# Reading a nanobody interface on a halobacterial DUF211 protein

A lysine projects from a helix in the middle of this site, and the starting nanobody meets it with a tyrosine, a threonine and an aspartate. The target is a DUF211 domain-containing protein from Halobacteria. Beside the helix lies a strand that pairs, backbone to backbone, with the nanobody's CDR3.

Target sequence: MAAVRRLVIDVLKPHDPPLLTFTKQLAEIESVEGVTSSLIELDQEVQNIKLTFESDDLDFEAIDETIENLGGSVHSVDQVACGDSVVTDRRTLQDG

Starting nanobody: EVQLVESGGGVVQPGGSLRLSCAASGFTISSYFMYWYRQAAGIERELIASISTSGSTYYVDSVKGRFTISRDNSENTMYLQMNSLRAEDTGLYYCTADKATIEGGELTVGKGYWGQGTLVTVSS

The two are predicted to dock like this:
Amino acid sequence: MAAVRRLVIDVLKPHDPPLLTFTKQLAEIESVEGVTSSLIELDQEVQNIKLTFESDDLDFEAIDETIENLGGSVHSVDQVACGDSVVTDRRTLQDG
Amino acid sequence: EVQLVESGGGVVQPGGSLRLSCAASGFTISSYFMYWYRQAAGIERELIASISTSGSTYYVDSVKGRFTISRDNSENTMYLQMNSLRAEDTGLYYCTADKATIEGGELTVGKGYWGQGTLVTVSS
Repeated sequence: MAAVRRLVIDVLKPHDPPLLTFTKQLAEIESVEGVTSSLIELDQEVQNIKLTFESDDLDFEAIDETIENLGGSVHSVDQVACGDSVVTDRRTLQDG
Repeated sequence: EVQLVESGGGVVQPGGSLRLSCAASGFTISSYFMYWYRQAAGIERELIASISTSGSTYYVDSVKGRFTISRDNSENTMYLQMNSLRAEDTGLYYCTADKATIEGGELTVGKGYWGQGTLVTVSS
């Protein structure tokens, strides 16, 4: 099974905590090496943000749980990139 | 050898005050966002305050008006002044630092540096 290396999701979050603080909390998840966030749109009550997670093996359950604990909700999963430099069985069979 | 070392924790009466320090070594804090987290027994650690490179601050509602985060770049140290302490403020207090970047309207945050924590006990 190939590892999830990048995950792009849209999230609805309350205005508090601020985006920097929200993003920092997500970056603290063990499986996450980096998080990029950008504001898609906002209204009086919520912000719609795009989050891009990068890692060797992302744990979506941990990401989703952390988002919920911060008062957010996952709106959509826009991109999942599986890349696997550690899938040696597939490479070995193809090489030979 | 990057380190963050918290100090200033202790036992204090309700209504009392403490000042926590977070001394950095191996890097200069001037270009780092700095944060205080706390962890009570049996629960996940929580962000309580943050301070940007320019000195802009954020506080969670439970500490707003009672706690003040500050930084002194010349001393390479961040502080948390805690006033009007309550029993629910008891916990292990951690400082953390990261070098967030903003490019093209996108905010990127990676793993930061963490201290070992300093214990605050508010005895009722």

Every structure and outcome here comes from computational prediction, and none was measured in a lab. Numbering runs sequentially along each chain, with no antibody scheme, which makes that lysine Lys24. Each mutant is compared with the template, meaning the best design so far.

## 1. Val109Phe

Val109 in CDR3 rests against the target's Thr23, Lys24 and Ala27, and its backbone hydrogen-bonds to that of Val35. Phenylalanine brings a predicted loss, so valine stays. The mutant cannot be placed reliably on the target, perhaps because a rigid ring fits poorly between helix and strand.

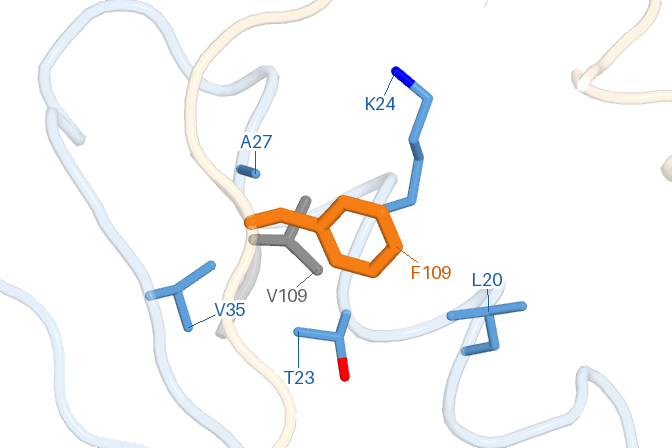
Val109Phe, with the old side chain in gray, the new one in orange, and target residues Leu20, Thr23, Lys24, Ala27 and Val35 in blue. These views use one predicted model apiece and draw its polar contacts as dashes; the discussion ignores those that don't recur across predictions.

## 2. Tyr35Phe

This substitution removes the hydroxyl from CDR1's Tyr35, which lies against the target's Lys24. Computed binding holds about level, and the template is unchanged. Phenylalanine keeps the lysine contact, suggesting that the ring does the work. Elsewhere, binder Ser50 gains a hydrogen bond to target Thr21 and binder Tyr58 reaches target Asp16, without evident benefit.

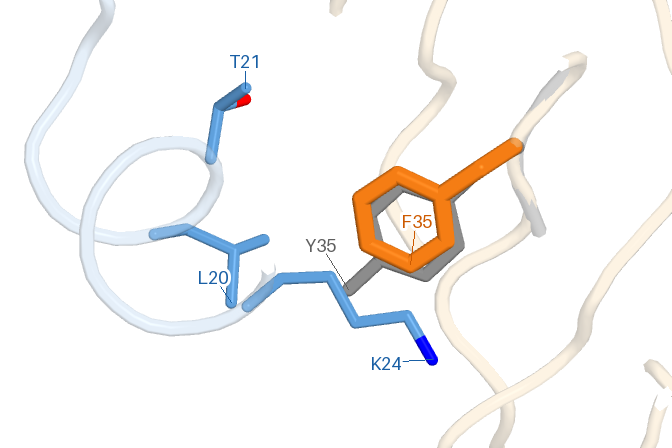
Tyr35Phe beside the target's Leu20, Thr21 and Lys24.

## 3. Gly112Lys

Gly112 in CDR3 only grazes the target's Lys24 and Glu28. With lysine here, computed binding goes down, and glycine is retained. No dependable bound structure emerges. A long cationic side chain might crowd or repel the target's Lys24, or the loop may need glycine's flexibility.

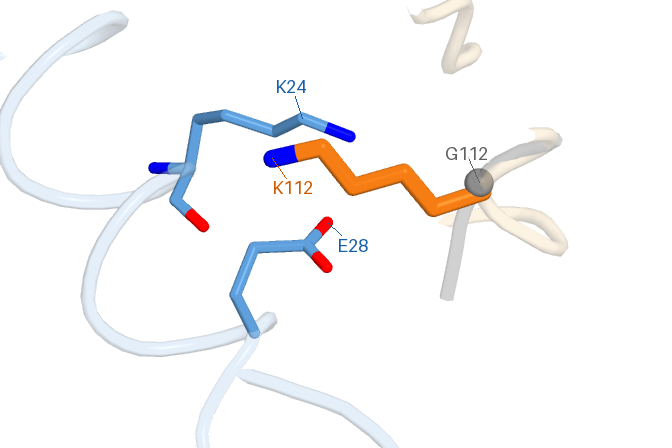
Gly112Lys laid onto the template's pose, near target Lys24 and Glu28.

## 4. Leu107Ile

CDR3's Leu107 touches Leu19, Leu20 and Thr23 on the target helix while pairing its backbone with Ser37 on the strand. Isoleucine gives a predicted gain, and this mutant becomes the template.

Ile107 keeps all of those contacts except Thr23. Elsewhere, binder Leu47 meets target Gln25, and the Ser50 and Tyr58 contacts of mutant 2 appear again. Branching at the beta carbon favors an extended backbone, so isoleucine may steady the strand pairing while still covering the target's leucines.

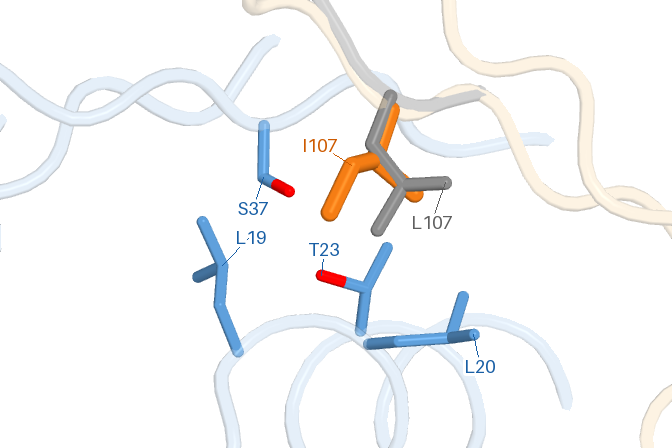
Leu107Ile with target residues Leu19, Leu20, Thr23 and Ser37.

## 5. Val109Ala

Alanine trims the binder side chain that contacts the target's Thr23, Lys24 and Ala27. The prediction hardly moves, and the template keeps valine. Ala109 retains only the backbone bond to target Val35, and binder Thr96 loses its hydrogen bond to Lys24. The binder's Ile107 now reaches Thr23, which may partly compensate.

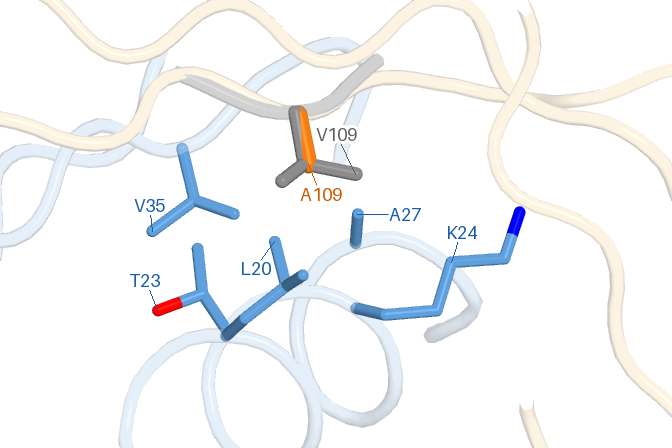
Val109Ala among the target's Leu20, Thr23, Lys24, Ala27 and Val35.

## 6. Tyr35Phe

Binder Tyr35, still against target Lys24, now loses its hydroxyl in the Ile107 background. There is neither a predicted gain nor a loss, so tyrosine remains. The ring stays on the lysine, while binder Glu106 picks up target Ser38 and binder Tyr58 lets go of Asp16. The hydroxyl looks dispensable in both backgrounds.

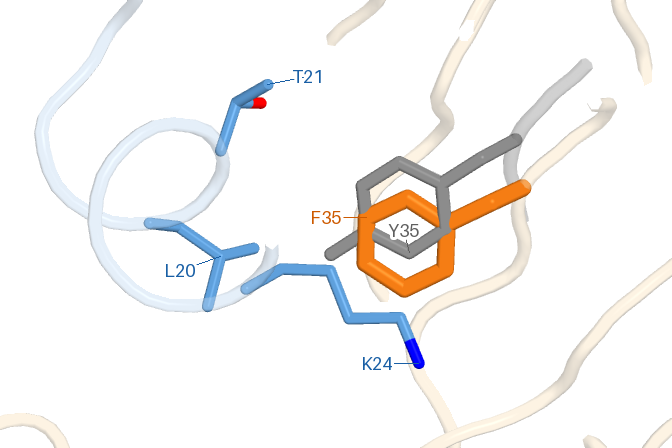
Tyr35Phe with Leu20, Thr21 and Lys24 of the target.

## 7. Lys111Glu

Lys111 in CDR3 hydrogen-bonds to the target backbone at Ala27, Glu28, Ile29 and Val32, where the helix ends. Reversing its charge sends computed binding sharply down, and the mutant is dropped.

Its position on the target is uncertain. The C-terminal end of a helix exposes carbonyl oxygens that suit lysine's ammonium group. Glutamate cannot donate hydrogen bonds to them and is probably also repelled by the acidic residues nearby.

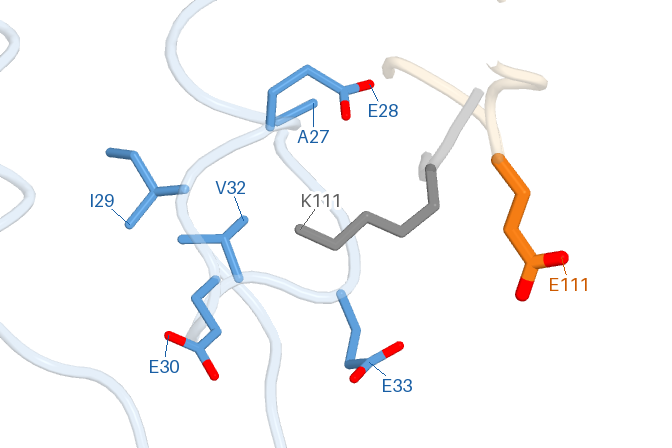
Lys111Glu laid onto the template's pose, with target Ala27, Glu28, Ile29, Glu30, Val32 and Glu33.

## 8. Ile107Thr

The binder's Ile107 covers target Leu19 and Leu20 and pairs with Ser37. Swapping in threonine produces a predicted loss, so isoleucine is kept. No trustworthy complex is available to inspect. Threonine is also beta-branched but smaller and polar, which suggests that branching is insufficient without hydrophobic bulk.

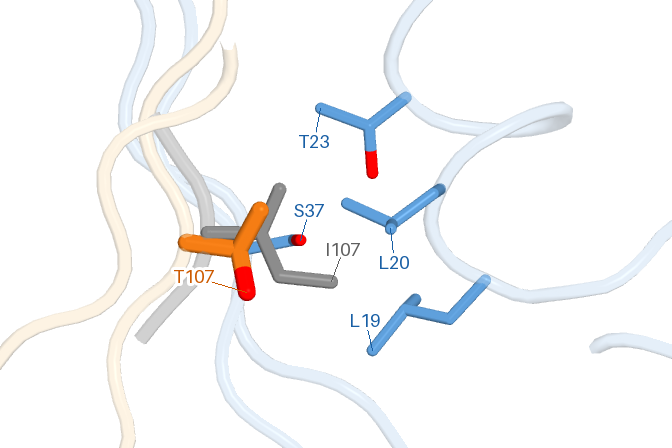
Ile107Thr next to the target's Leu19, Leu20, Thr23 and Ser37.

## 9. Val109Met

A longer, unbranched side chain replaces binder Val109 against target Thr23, Lys24 and Ala27. Computed binding goes up by a wide margin, and Met109 joins Ile107 in the template.

Methionine preserves those contacts and the Val35 backbone bond, and extends to target Leu20. Binder Asp98 no longer packs against Lys24, though their salt bridge survives. Plausibly, a flexible nonpolar chain can follow a surface that phenylalanine's ring cannot.

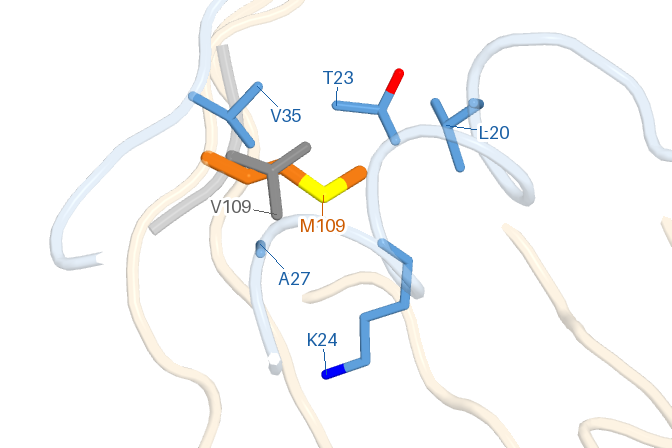
Val109Met with target Leu20, Thr23, Lys24, Ala27 and Val35.

## 10. Met109His

Binder Met109 spans the target's Leu20, Thr23, Lys24 and Ala27. Histidine in its place causes a large predicted loss and is not carried forward. The complex has no well-defined arrangement. As with phenylalanine, a stiff ring may be the wrong shape, and histidine's polarity could add to the cost.

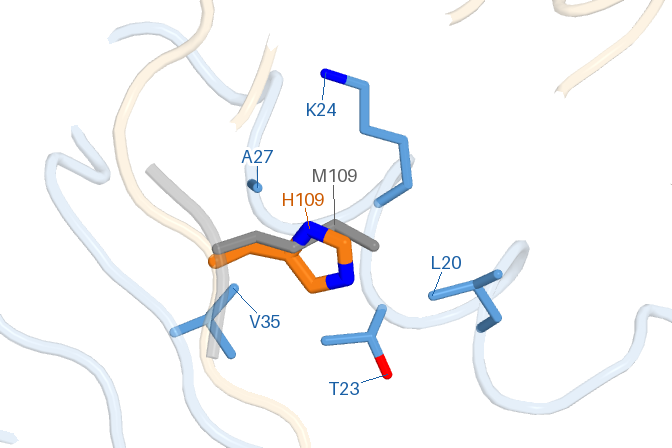
Met109His beside target residues Leu20, Thr23, Lys24, Ala27 and Val35.

## 11. Met109Arg

Arginine takes over from binder Met109 along the same helix face, from target Leu20 to Ala27. Computed binding goes down steeply, leaving methionine in the template. The mutant finds no convincing placement. Arginine is long and flexible too, but it would probably put a positive charge in a largely nonpolar spot next to the target's Lys24.

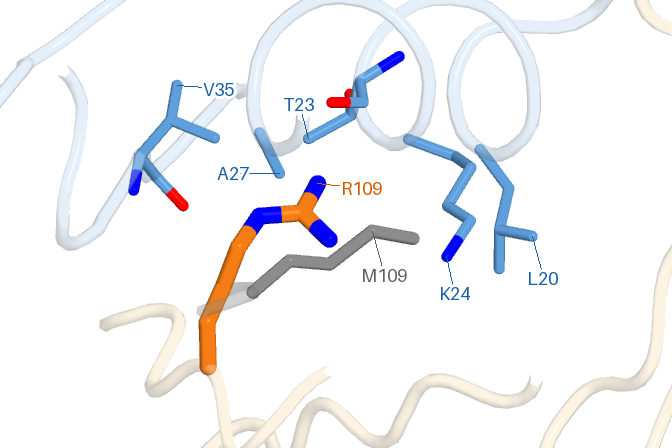
Met109Arg laid onto the template's pose, with target Leu20, Thr23, Lys24, Ala27 and Val35.

## 12. Phe33His

Phe33 in CDR1 leans on the target's Leu20. Changing it to histidine yields a predicted gain, and the template now carries Phe33His/Leu107Ile/Val109Met.

His33 still touches Leu20, while binder Tyr37 loses its hydrogen bond to target Gln25. These contacts do not explain the improvement.

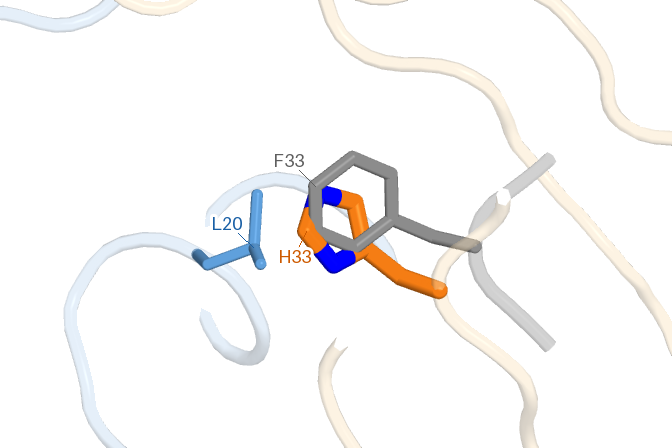
Phe33His against the target's Leu20.

## 13. Tyr58Asn

Tyr58 in CDR2 lies across the target's Asp16, Pro17, Pro18 and Thr21, where a loop enters the helix. The predicted loss with asparagine is large, so tyrosine stays.

Asn58 reaches only Pro18, and the return of binder Tyr37's bond to Gln25 does not make up for it. Aromatic rings stack well on proline, and a small amide probably covers too little of this surface.

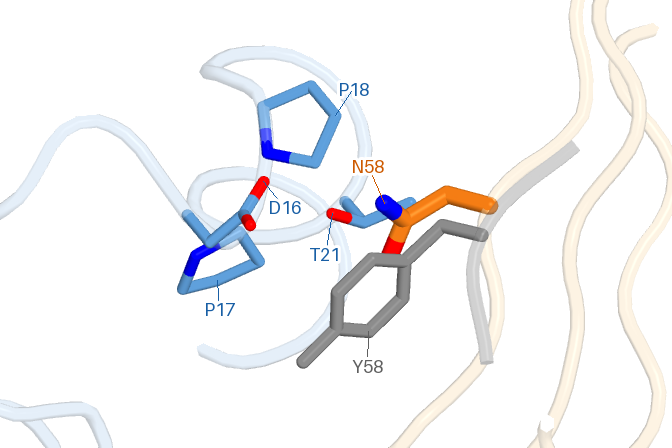
Tyr58Asn with the target's Asp16, Pro17, Pro18 and Thr21.

## 14. Met109Ala

Binder Met109, in contact with target Leu20, Thr23, Lys24 and Ala27, is cut back to alanine. Computed binding is essentially unchanged, and the template keeps methionine.

Only the backbone bond to Val35 remains at this position. Binder Ile107 gains target Thr23, binder Lys111 settles against Glu28, and binder Asp98 no longer sits near that glutamate's like charge. These shifts may offset the lost packing. Still, alanine has now matched both valine and methionine in different backgrounds, so the Leu20 contact is an incomplete explanation of mutant 9.

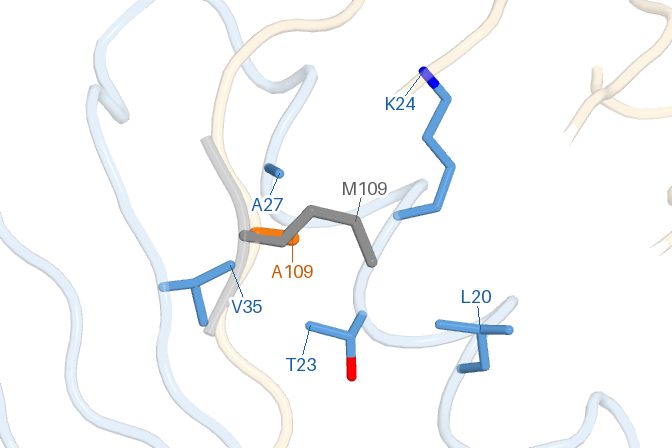
Met109Ala among target Leu20, Thr23, Lys24, Ala27 and Val35.

## 15. Gly110Ile

CDR3's Gly110 passes lightly over the target's Ala27, Glu28, Glu33 and Gly34. Isoleucine results in a large predicted loss and is left behind.

Ile110 merely brushes Glu33 and Gly34. Binder Tyr58 loses target Asp16, while binder Tyr37 and Asp98 regain their bond to Gln25 and packing on Lys24, respectively. None of this accounts for so large a drop, though a bulky residue may strain the loop.

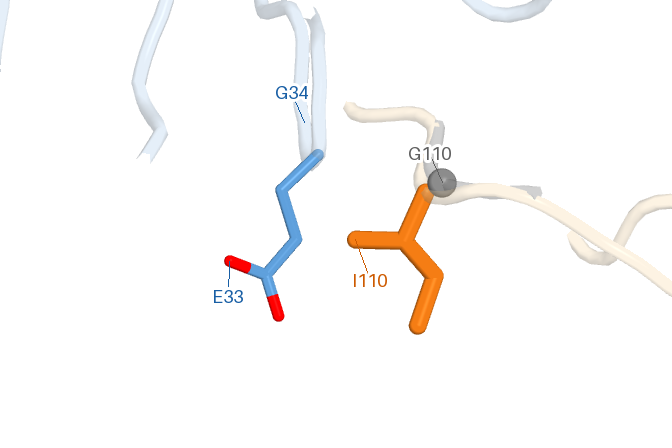
Gly110Ile near Glu33 and Gly34 of the target.

## 16. Tyr58Ile

An aliphatic side chain replaces binder Tyr58 over target Asp16, Pro17, Pro18 and Thr21. Computed binding goes far down, and the template stands. Like asparagine, isoleucine contacts only Pro18, and binder Ser50 also loses its hydrogen bond to Thr21. Hydrophobicity alone apparently cannot replace the reach and flat face of tyrosine.

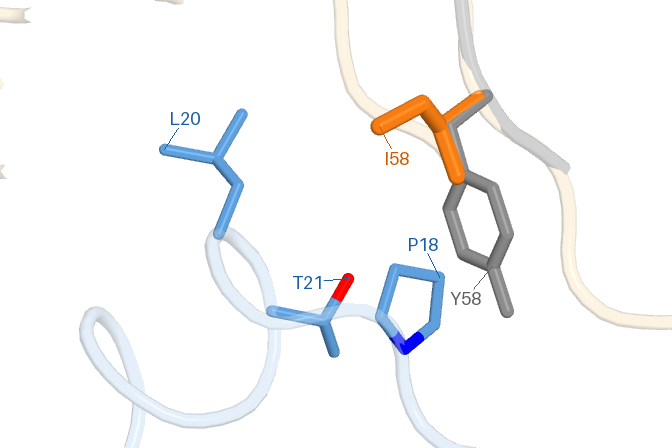
Tyr58Ile, with the template laid onto the mutant's pose, beside target Pro18, Leu20 and Thr21.

## 17. Gly105Ser

Gly105 in CDR3 makes only glancing contact with the target's Ser37, Ser38 and Leu39. Serine is neutral in the prediction and is not adopted. It adds a backbone hydrogen bond with Leu39, so extending the strand pairing here seems to bring little.

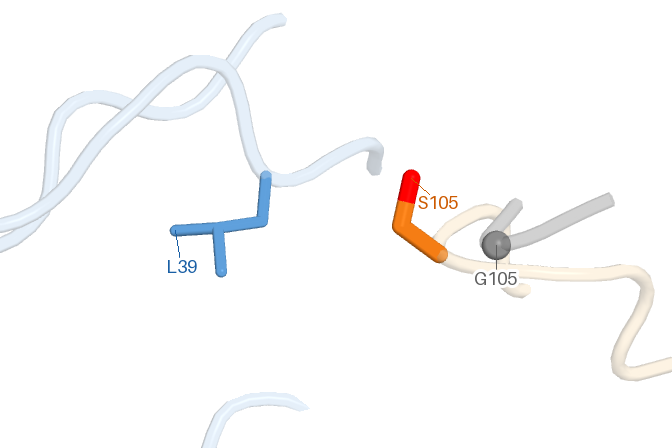
Gly105Ser alongside the target's Leu39.

## 18. Lys111Tyr

In this template, binder Lys111 bonds to the backbone of target Ala27, Ile29 and Val32. Tyrosine leads to a heavy predicted loss, and lysine is retained. The bound arrangement is again unreliable. Since a neutral replacement fails as glutamate did, losing the ammonium group at the helix end is the likely common cause.

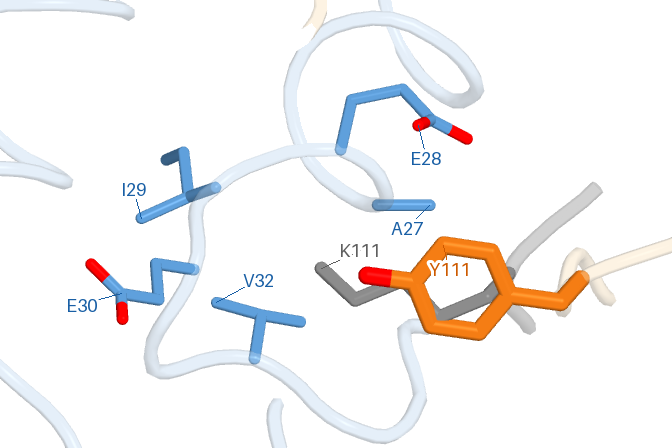
Lys111Tyr with target Ala27, Glu28, Ile29, Glu30 and Val32.

## The final template and what the target wants

The best design is mutant 12, Phe33His/Leu107Ile/Val109Met, with a confidently modelled interface and a large predicted gain over the start.

Final sequence: EVQLVESGGGVVQPGGSLRLSCAASGFTISSYHMYWYRQAAGIERELIASISTSGSTYYVDSVKGRFTISRDNSENTMYLQMNSLRAEDTGLYYCTADKATIEGGEITMGKGYWGQGTLVTVSS

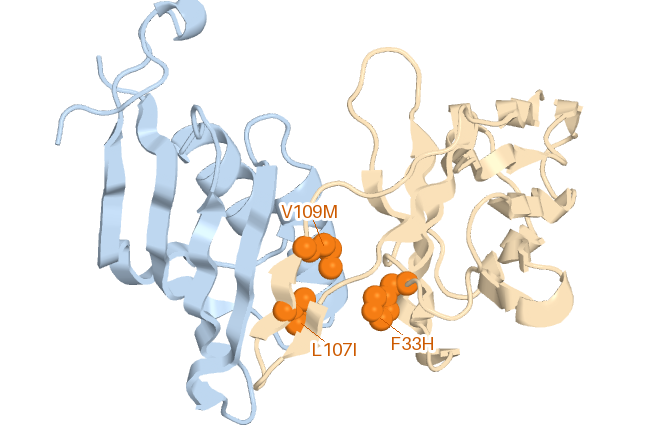
The whole final complex, with the target in pale blue, the binder in pale orange and the side chains that differ from the start as orange spheres.

The predictions favor a CDR3 that pairs with the target strand at Val35 and Ser37 and turns nonpolar side chains toward the helix. Binder position 107 does best with isoleucine, which is both branched and hydrophobic. At 109, methionine is favored over valine, although alanine matches it in the final background.

At the two ends of the helix, the predictions favor binder Lys111 against the exposed backbone and the broad ring of Tyr58 over the prolines. Between them, histidine is preferred to phenylalanine at binder position 33, and either tyrosine or phenylalanine serves at 35. Binder Thr96 and Asp98 also engage the target's Lys24, and Trp114 its Glu28, but their importance is untested.

The binder substitutions to avoid, on these predictions, are rings or arginine at 109, threonine at 107, smaller nonaromatic residues at 58, loss of the positive charge at 111, and bulky replacements for Gly110 or Gly112.